# Side-chain changes in a minibinder against a universal stress protein

A protein surface that mixes exposed hydrophobic groups, charged side chains and backbone amides poses a chemical problem: a binder must cover the nonpolar parts while compensating the polar ones for the water they lose. The surface considered here belongs to a nucleotide-binding universal stress protein of the UspA family, from Desulfobacterales.

Target sequence: MYKKIMVPLDGSQLAECVLPHVEAFIKGFNISDVLLVRGMEPVNPDFRTLDNTFDGEIIRQVQEGWREKEKQREASVKDYLEKVAEHFTQKTTTVHTKVLIGDVAENLADYADSNDIDLIIMATHGHSGITRWVMGSMAEKLFRSASVPVFMVRATEAKG

Starting minibinder, 82 residues: SDDDYKYGVLNKKTFYDDDDDDDDDDDGELYVRYSATIYKLLKDGNLEEVEERKKSGVYSEEMEDEAFDMIYEMFDIAEELQ

Folding the sequences together gives this model.
Amino acid sequence: MYKKIMVPLDGSQLAECVLPHVEAFIKGFNISDVLLVRGMEPVNPDFRTLDNTFDGEIIRQVQEGWREKEKQREASVKDYLEKVAEHFTQKTTTVHTKVLIGDVAENLADYADSNDIDLIIMATHGHSGITRWVMGSMAEKLFRSASVPVFMVRATEAKG
Amino acid sequence: SDDDYKYGVLNKKTFYDDDDDDDDDDDGELYVRYSATIYKLLKDGNLEEVEERKKSGVYSEEMEDEAFDMIYEMFDIAEELQ
């Protein structure tokens, strides 16, 4: 029986289509823990290709600027996840939020395997102009990498 | 809707088979079992199994590609069952 589920979100409206289905799943299986997760690639300027002629003060200022941008971006994503978490009102279910920085698919798979996640719930994508069950590239990467079952929900097209 | 939704559950289990060799001291073979199951979400929140496909054997990239083909075919079946 499932107890702890992970719901990857990428901030898109397509990924958010999964949320009503997660709510239904929580009620149907009496889920105790839901983990809302966003994987993010780091924002890295190409400091490794900066040539050897830049002033050390200039390089330090550029690095500080990028750290601040990444900090702000991470905080914005965390705020988003917490707002999504507020929409879950089941008192018997604890909703957690997590931001993972690095290789997105690898981080999500590793996190699921090492945190006793029983199930991953995510949306599928339809083809342009065709509404079909399609395994998207992230779902495929997760299924290849993780040892946790993947529960697929058909995404609806954003256009009406 | 007021009706049931259909969901797909994909599962993969891997294991080493060390019980079927009497004379082999190599590394165990990596075995994999894939399954794809279509469920219908009932109004009471329970899931009813509608269709299931399985594929298992010794892991290889071709085996995995064939398992994904099975999953894609199952998705087509889920479309037709709507």

Every structure and every verdict on binding below is computed rather than measured. Each mutant is made from, and compared with, the best design so far, called the reference. All changes are in the binder.

## Y7→S

Y7→S is predicted to make a far worse binder. In the binder's first strand, Y7 hydrogen-bonds to target H21 and lies against target H21, F151 and V153. Serine retains a hydroxyl but has neither the ring's reach nor its surface, which probably explains why the mutant cannot be placed reliably on the target.

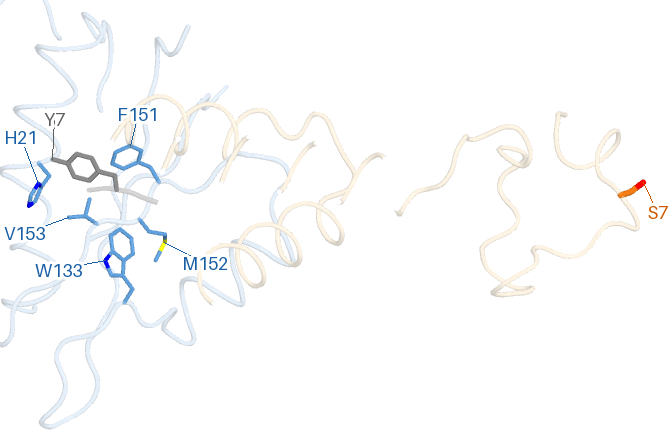
Y7→S near target H21, F151 and V153, with the old side chain in gray, the new one in orange and target residues in blue. Here and below, any dashes link polar atoms that lie close in one sampled model; the description keeps to bonds found in a majority of the models.

## Y5→R and Q82→R

The prediction for Y5→R with Q82→R gives their effect on binding as unfavorable. Both are loop positions: Y5 rests on target H21, and the terminal Q82 hydrogen-bonds to target R154. The mutant's pose is uncertain. Losing an aromatic contact or bringing a positive charge near R154 could each be responsible.

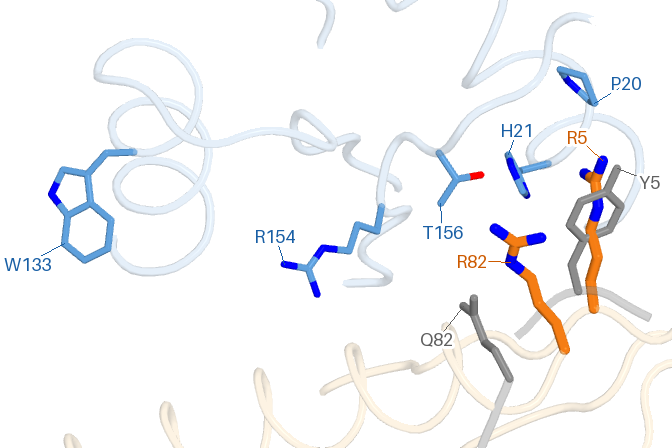
Y5→R and Q82→R, with target residues including H21 and R154.

## L10→Y

Should the binder carry L10→Y, its predicted affinity rises sharply. In the first strand, L10 contacts target M135, F143 and M152 and pairs through its backbone with target V150. Y10 instead lies against target Y2, L119, P149 and F151, and hydrogen-bonds to Y2.

The pose shifts, and the strand appears to slide by one residue: binder V9 replaces G8 as the backbone partner of target M152, and binder N11 now pairs with target V150 and touches F143. Binder Y5 and Y7 lose their contacts with target H21. The gain may therefore reflect both the new register and a patch suited to a ring with a polar tip. This mutant becomes the reference.

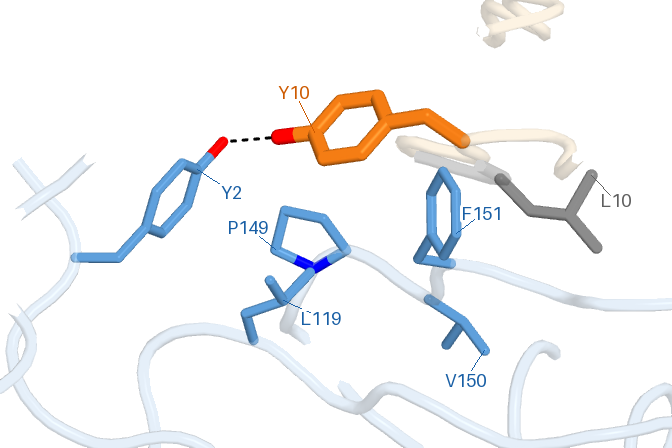
L10→Y among target Y2, L119, P149, V150 and F151.

## K6→F and K13→R

The computed effect of K6→F with K13→R on binding is strongly negative. In the first strand, K6 only grazes target H21, whereas K13 lies on target F143 and hydrogen-bonds to the backbone of F143 and R144. No dependable pose emerges. Arginine's broad guanidinium group may fit that backbone site poorly, but the new phenylalanine could also be at fault.

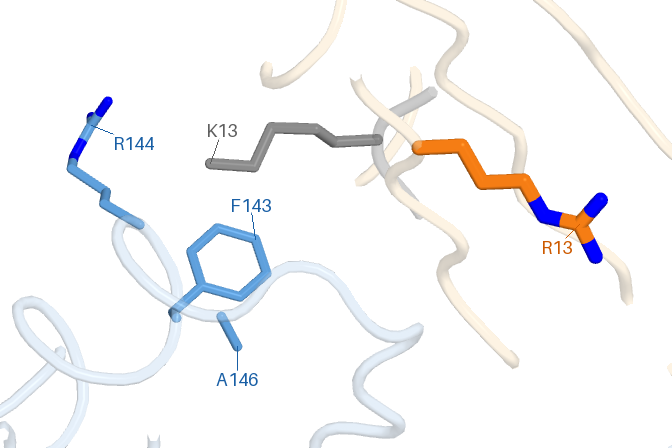
K13→R beside target F143, R144 and A146.

## F75→L

F75→L yields what is expected to be a much poorer binder. From the binder's helix, F75 presses against target M152 and R154. The mutant adopts a different pose, in which L75 meets target F47. Since leucine is also hydrophobic, the site seems to require the size or flat shape of the ring.

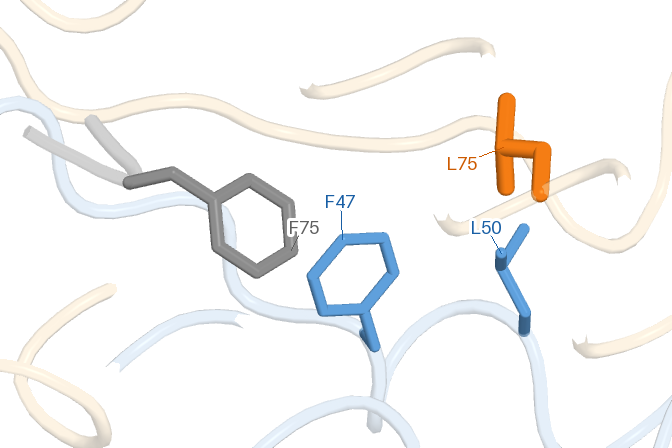
F75→L with target F47 and L50.

## F68→S and F75→Y

For F68→S with F75→Y, the modelled effect on binding is highly unfavorable. Helix residue F68 covers target E140, F143 and R144, of which serine reaches only F143. Y75 exchanges packing against target M152 and R154 for a hydrogen bond to target T124. Meanwhile, binder E64 gains contact with target F143 and binder N11 loses it. Lost aromatic packing plausibly outweighs the new bond, although the cost cannot be divided between the changes.

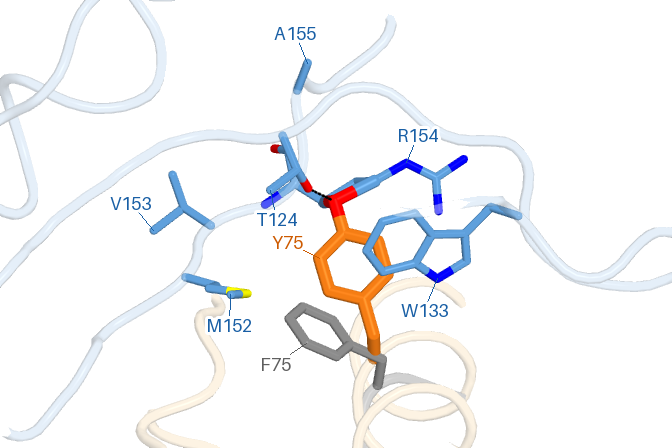
F75→Y with target residues including T124, M152 and R154.

## G8→M and F75→Y

If the binder carries G8→M and F75→Y, its computed affinity falls steeply. Strand residue G8 lightly brushes target H21, F151, M152 and V153, while F75 rests on target M152 and R154. The mutant has no reliable placement. Methionine may crowd the paired strands, or the tyrosine hydroxyl may be costly to bury. Both mutants containing Y75 fare badly, but neither isolates it.

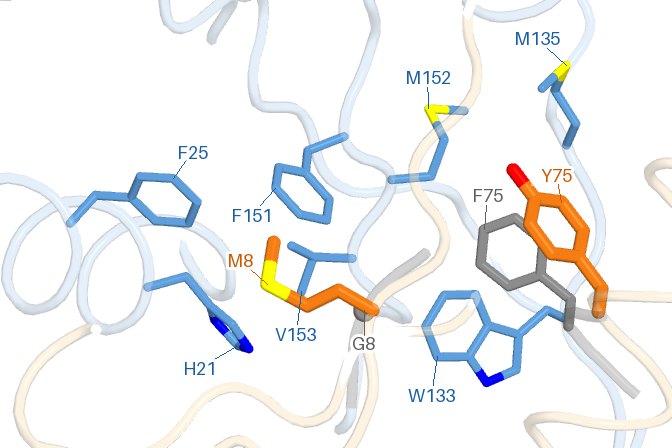
G8→M and F75→Y, with target residues including H21, W133, F151 and M152.

## E79→D

The predicted effect of E79→D on binding is strongly negative. Helix residue E79 both lies along target R154 and forms a salt bridge with it. Aspartate, one methylene shorter, keeps only the salt bridge. The pose shifts: binder L47 gains target F29, but binder L41 leaves target P20, and binder N11 loses its side-chain hydrogen bond to the target V150 backbone. Reach apparently matters here as well as charge.

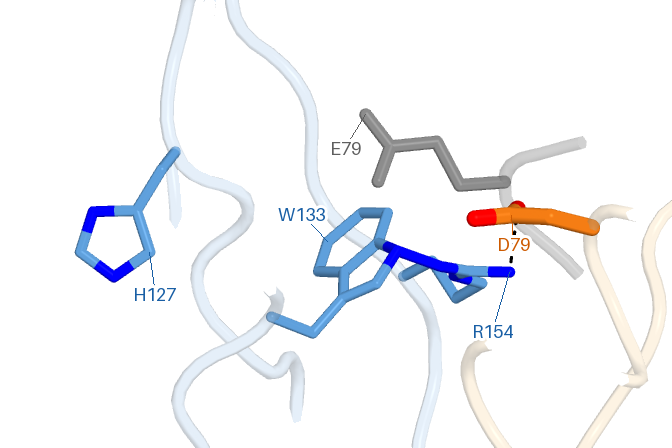
E79→D near target H127, W133 and R154.

## N46→Y

N46→Y is predicted to give a far weaker binder. N46, in the binder's third strand, makes only glancing contact with target K27, and the mutant cannot be positioned with confidence. So slight a contact does not explain the loss.

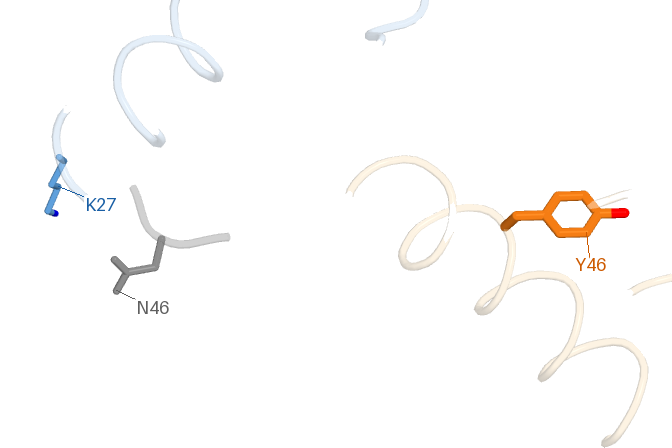
N46→Y beside target K27.

## D44→Y

The prediction for D44→Y marks its effect on binding as very unfavorable. Loop residue D44 hydrogen-bonds through its backbone to target K27, and the mutant's pose is unresolved. Tyrosine could in principle make the same backbone bond, so the cause may lie in the loop's shape or its lost negative charge.

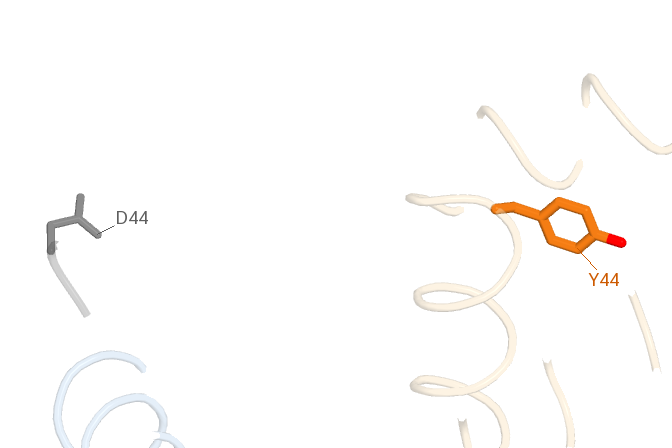
D44→Y, with no target residue near enough to be drawn.

## N11→A

Should the binder carry N11→A, its affinity is expected to rise. Strand residue N11 touches target F143 and M152 and bonds to the target V150 backbone through both its side chain and its main chain. Alanine keeps the main-chain pairing and the F143 contact.

Elsewhere, binder V9 and A78 gain target W133 and binder F75 gains target V134, although binder L41 loses target H21. A small nonpolar side chain may let the strand and helix settle against this hydrophobic region, repaying the lost hydrogen bond. The reference now carries Y10 and A11.

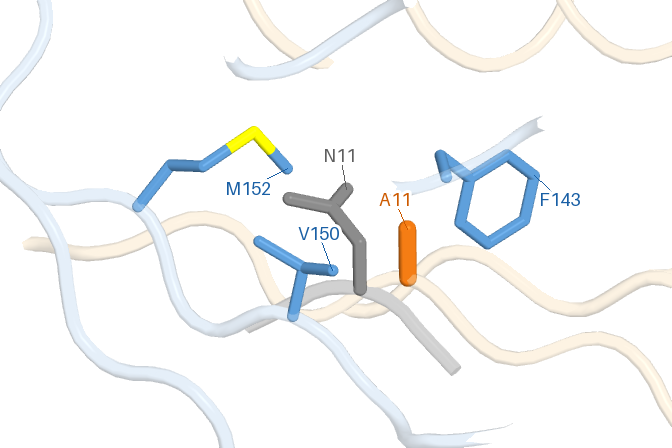
N11→A with target F143, V150 and M152.

## N46→Y in the A11 background

The computed effect of N46→Y on binding is now roughly neutral. N46 has no persistent target contact in this reference. Y46 leans on target K27, while binder L41 regains target H21 and the binder's D44 backbone bonds to K27. These additions bring no clear benefit, and the change is not kept. The contrast with its earlier result suggests that a substitution's cost depends on the surrounding design.

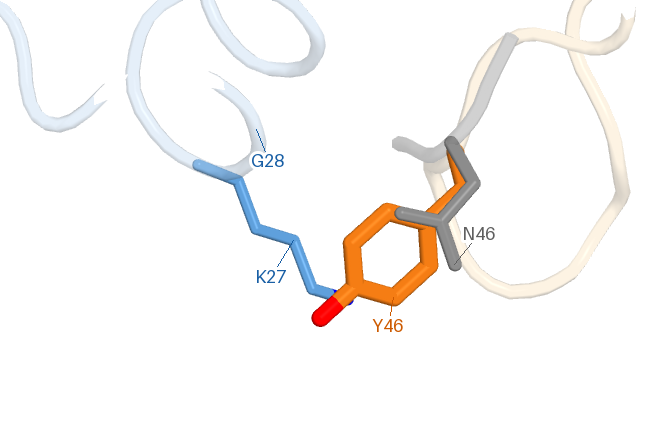
N46→Y near target K27 and G28.

## D44→F and F75→M

D44→F with F75→M is modelled as a far worse binder. D44 makes no lasting contact here, but F75 nestles among target W133, V134, M135 and M152. No trustworthy pose is found. Flexible methionine may be a poor replacement for the ring, though the earlier D44→Y result also makes an aromatic residue at 44 suspect.

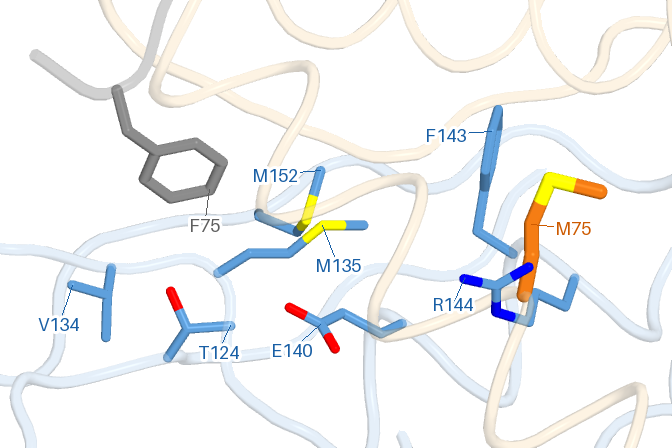
F75→M with target residues including V134, M135 and M152.

## D4→E and Y7→R

For D4→E with Y7→R, the predicted effect on binding is essentially null. Neither acid at loop position 4 holds on to the target. Y7 now only skims target W133, V153 and R154, and arginine does likewise, also brushing H21 and M152. Binder L41 regains target H21. Unlike Y7→S, this replacement comes after the pose shift, which has probably made the ring dispensable. The reference is unchanged.

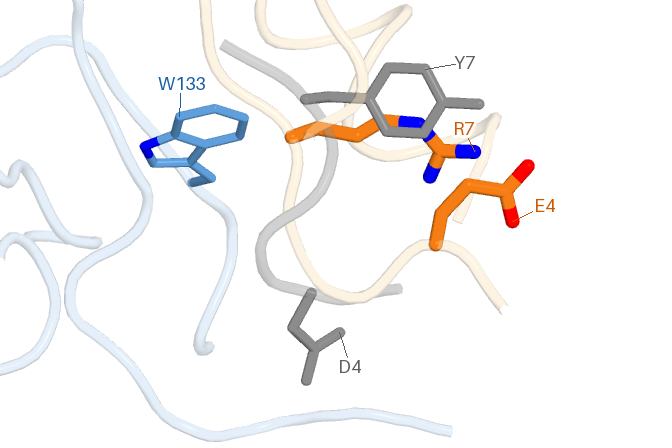
D4→E and Y7→R, with target W133.

## K13→D and L47→A

If the binder carries K13→D and L47→A, its modelled affinity drops sharply. D13 still touches target F143 but cannot donate lysine's hydrogen bonds to the backbone of F143 and R144. In the third strand, alanine gives up the contacts of L47 with target F25 and F29. Either loss could be decisive.

Binder V9 and F75 also lose target W133 and V134, respectively, and binder D65 loses its salt bridge to target R144. New contacts from binder L41 and Y72 evidently do not compensate.

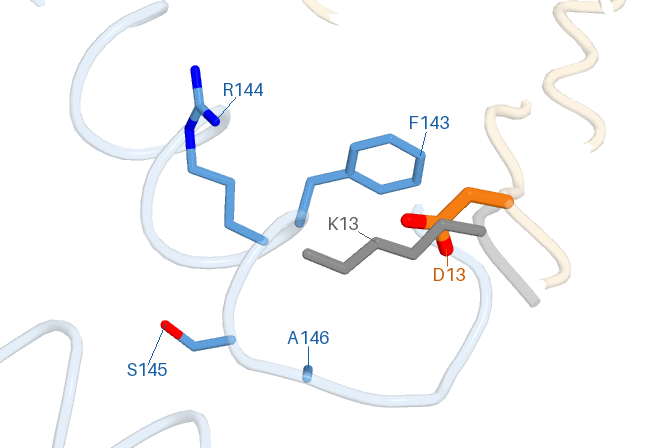
K13→D beside target F143, R144, S145 and A146.

## G8→A and Y10→M

The predicted effect of G8→A with Y10→M on binding is positive. G8 merely brushes target W133, F151 and M152, whereas alanine sits against F151. M10 keeps the contacts of Y10 with target P149 and F151 and trades target L119 for F25. Binder L47 also reaches target F151, and binder L41 regains target H21. Closer nonpolar packing around F151 is a plausible cause, though neither change can be credited alone. Both enter the reference.

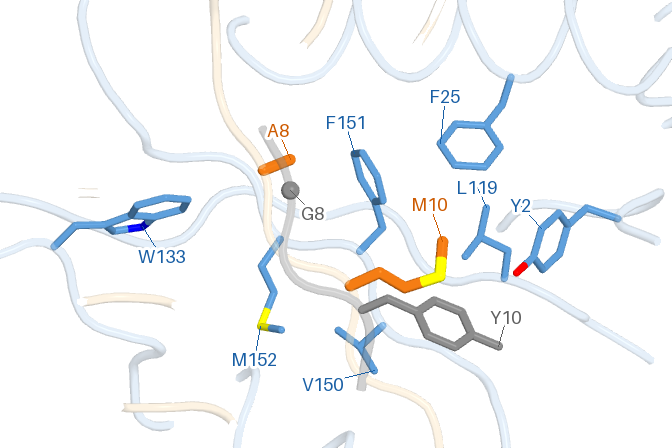
G8→A and Y10→M, with target residues including F25, L119 and F151.

## D65→E

D65→E is predicted to be a neutral change for binding. Either acid at this helix position forms a salt bridge with target R144, whose flexible side chain probably accommodates the extra length. The reference keeps D65.

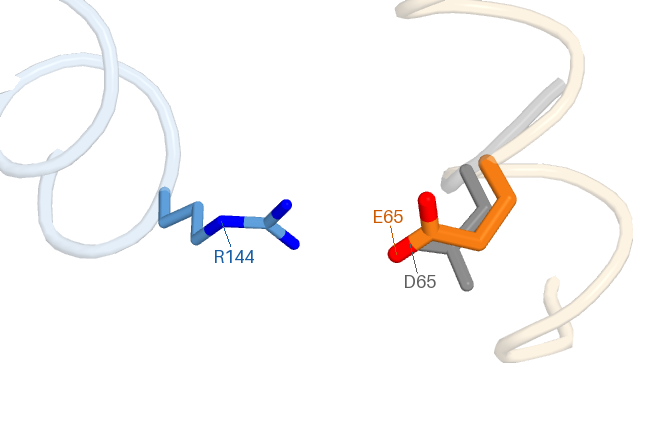
D65→E beside target R144.

## The resulting design

The best design overall carries G8→A, L10→M (by way of tyrosine) and N11→A. It is predicted to bind far better than the starting design, and its interface is modelled with confidence.

Final sequence: SDDDYKYAVMAKKTFYDDDDDDDDDDDGELYVRYSATIYKLLKDGNLEEVEERKKSGVYSEEMEDEAFDMIYEMFDIAEELQ

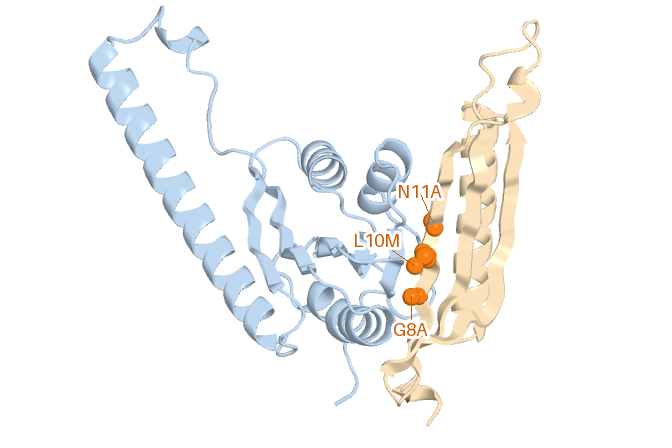
The final complex, with the target in pale blue, the binder in pale orange and side chains that differ from the start as orange spheres.

## What the target asks of a binder

The predictions favor a strand whose backbone pairs with target M152 and V150, here through binder positions 9 and 11. Small nonpolar residues suit positions 8 and 11, against target F151 and F143. Position 10 takes a larger hydrophobic side chain directed at target P149 and F151, with methionine doing best when accompanied by A8. Lysine at 13 and leucine at 47 appear worth keeping, although each is tested only alongside another change.

On the binder's helix, the predictions favor phenylalanine at 75, against target W133, V134, M135 and M152, and probably at 68, over target F143. Acidic residues meet the target's arginines nearby: position 79 prefers the reach of glutamate toward R154, whereas position 65 accepts either acid opposite R144.

The same predictions argue against shrinking the helix phenylalanines, shortening E79 or placing an aromatic residue at loop position 44. With less certainty, they also disfavor tyrosine at 75 and a long side chain at 8. Added contacts at the rim, such as that of binder Y46 with target K27, bring no expected gain in affinity.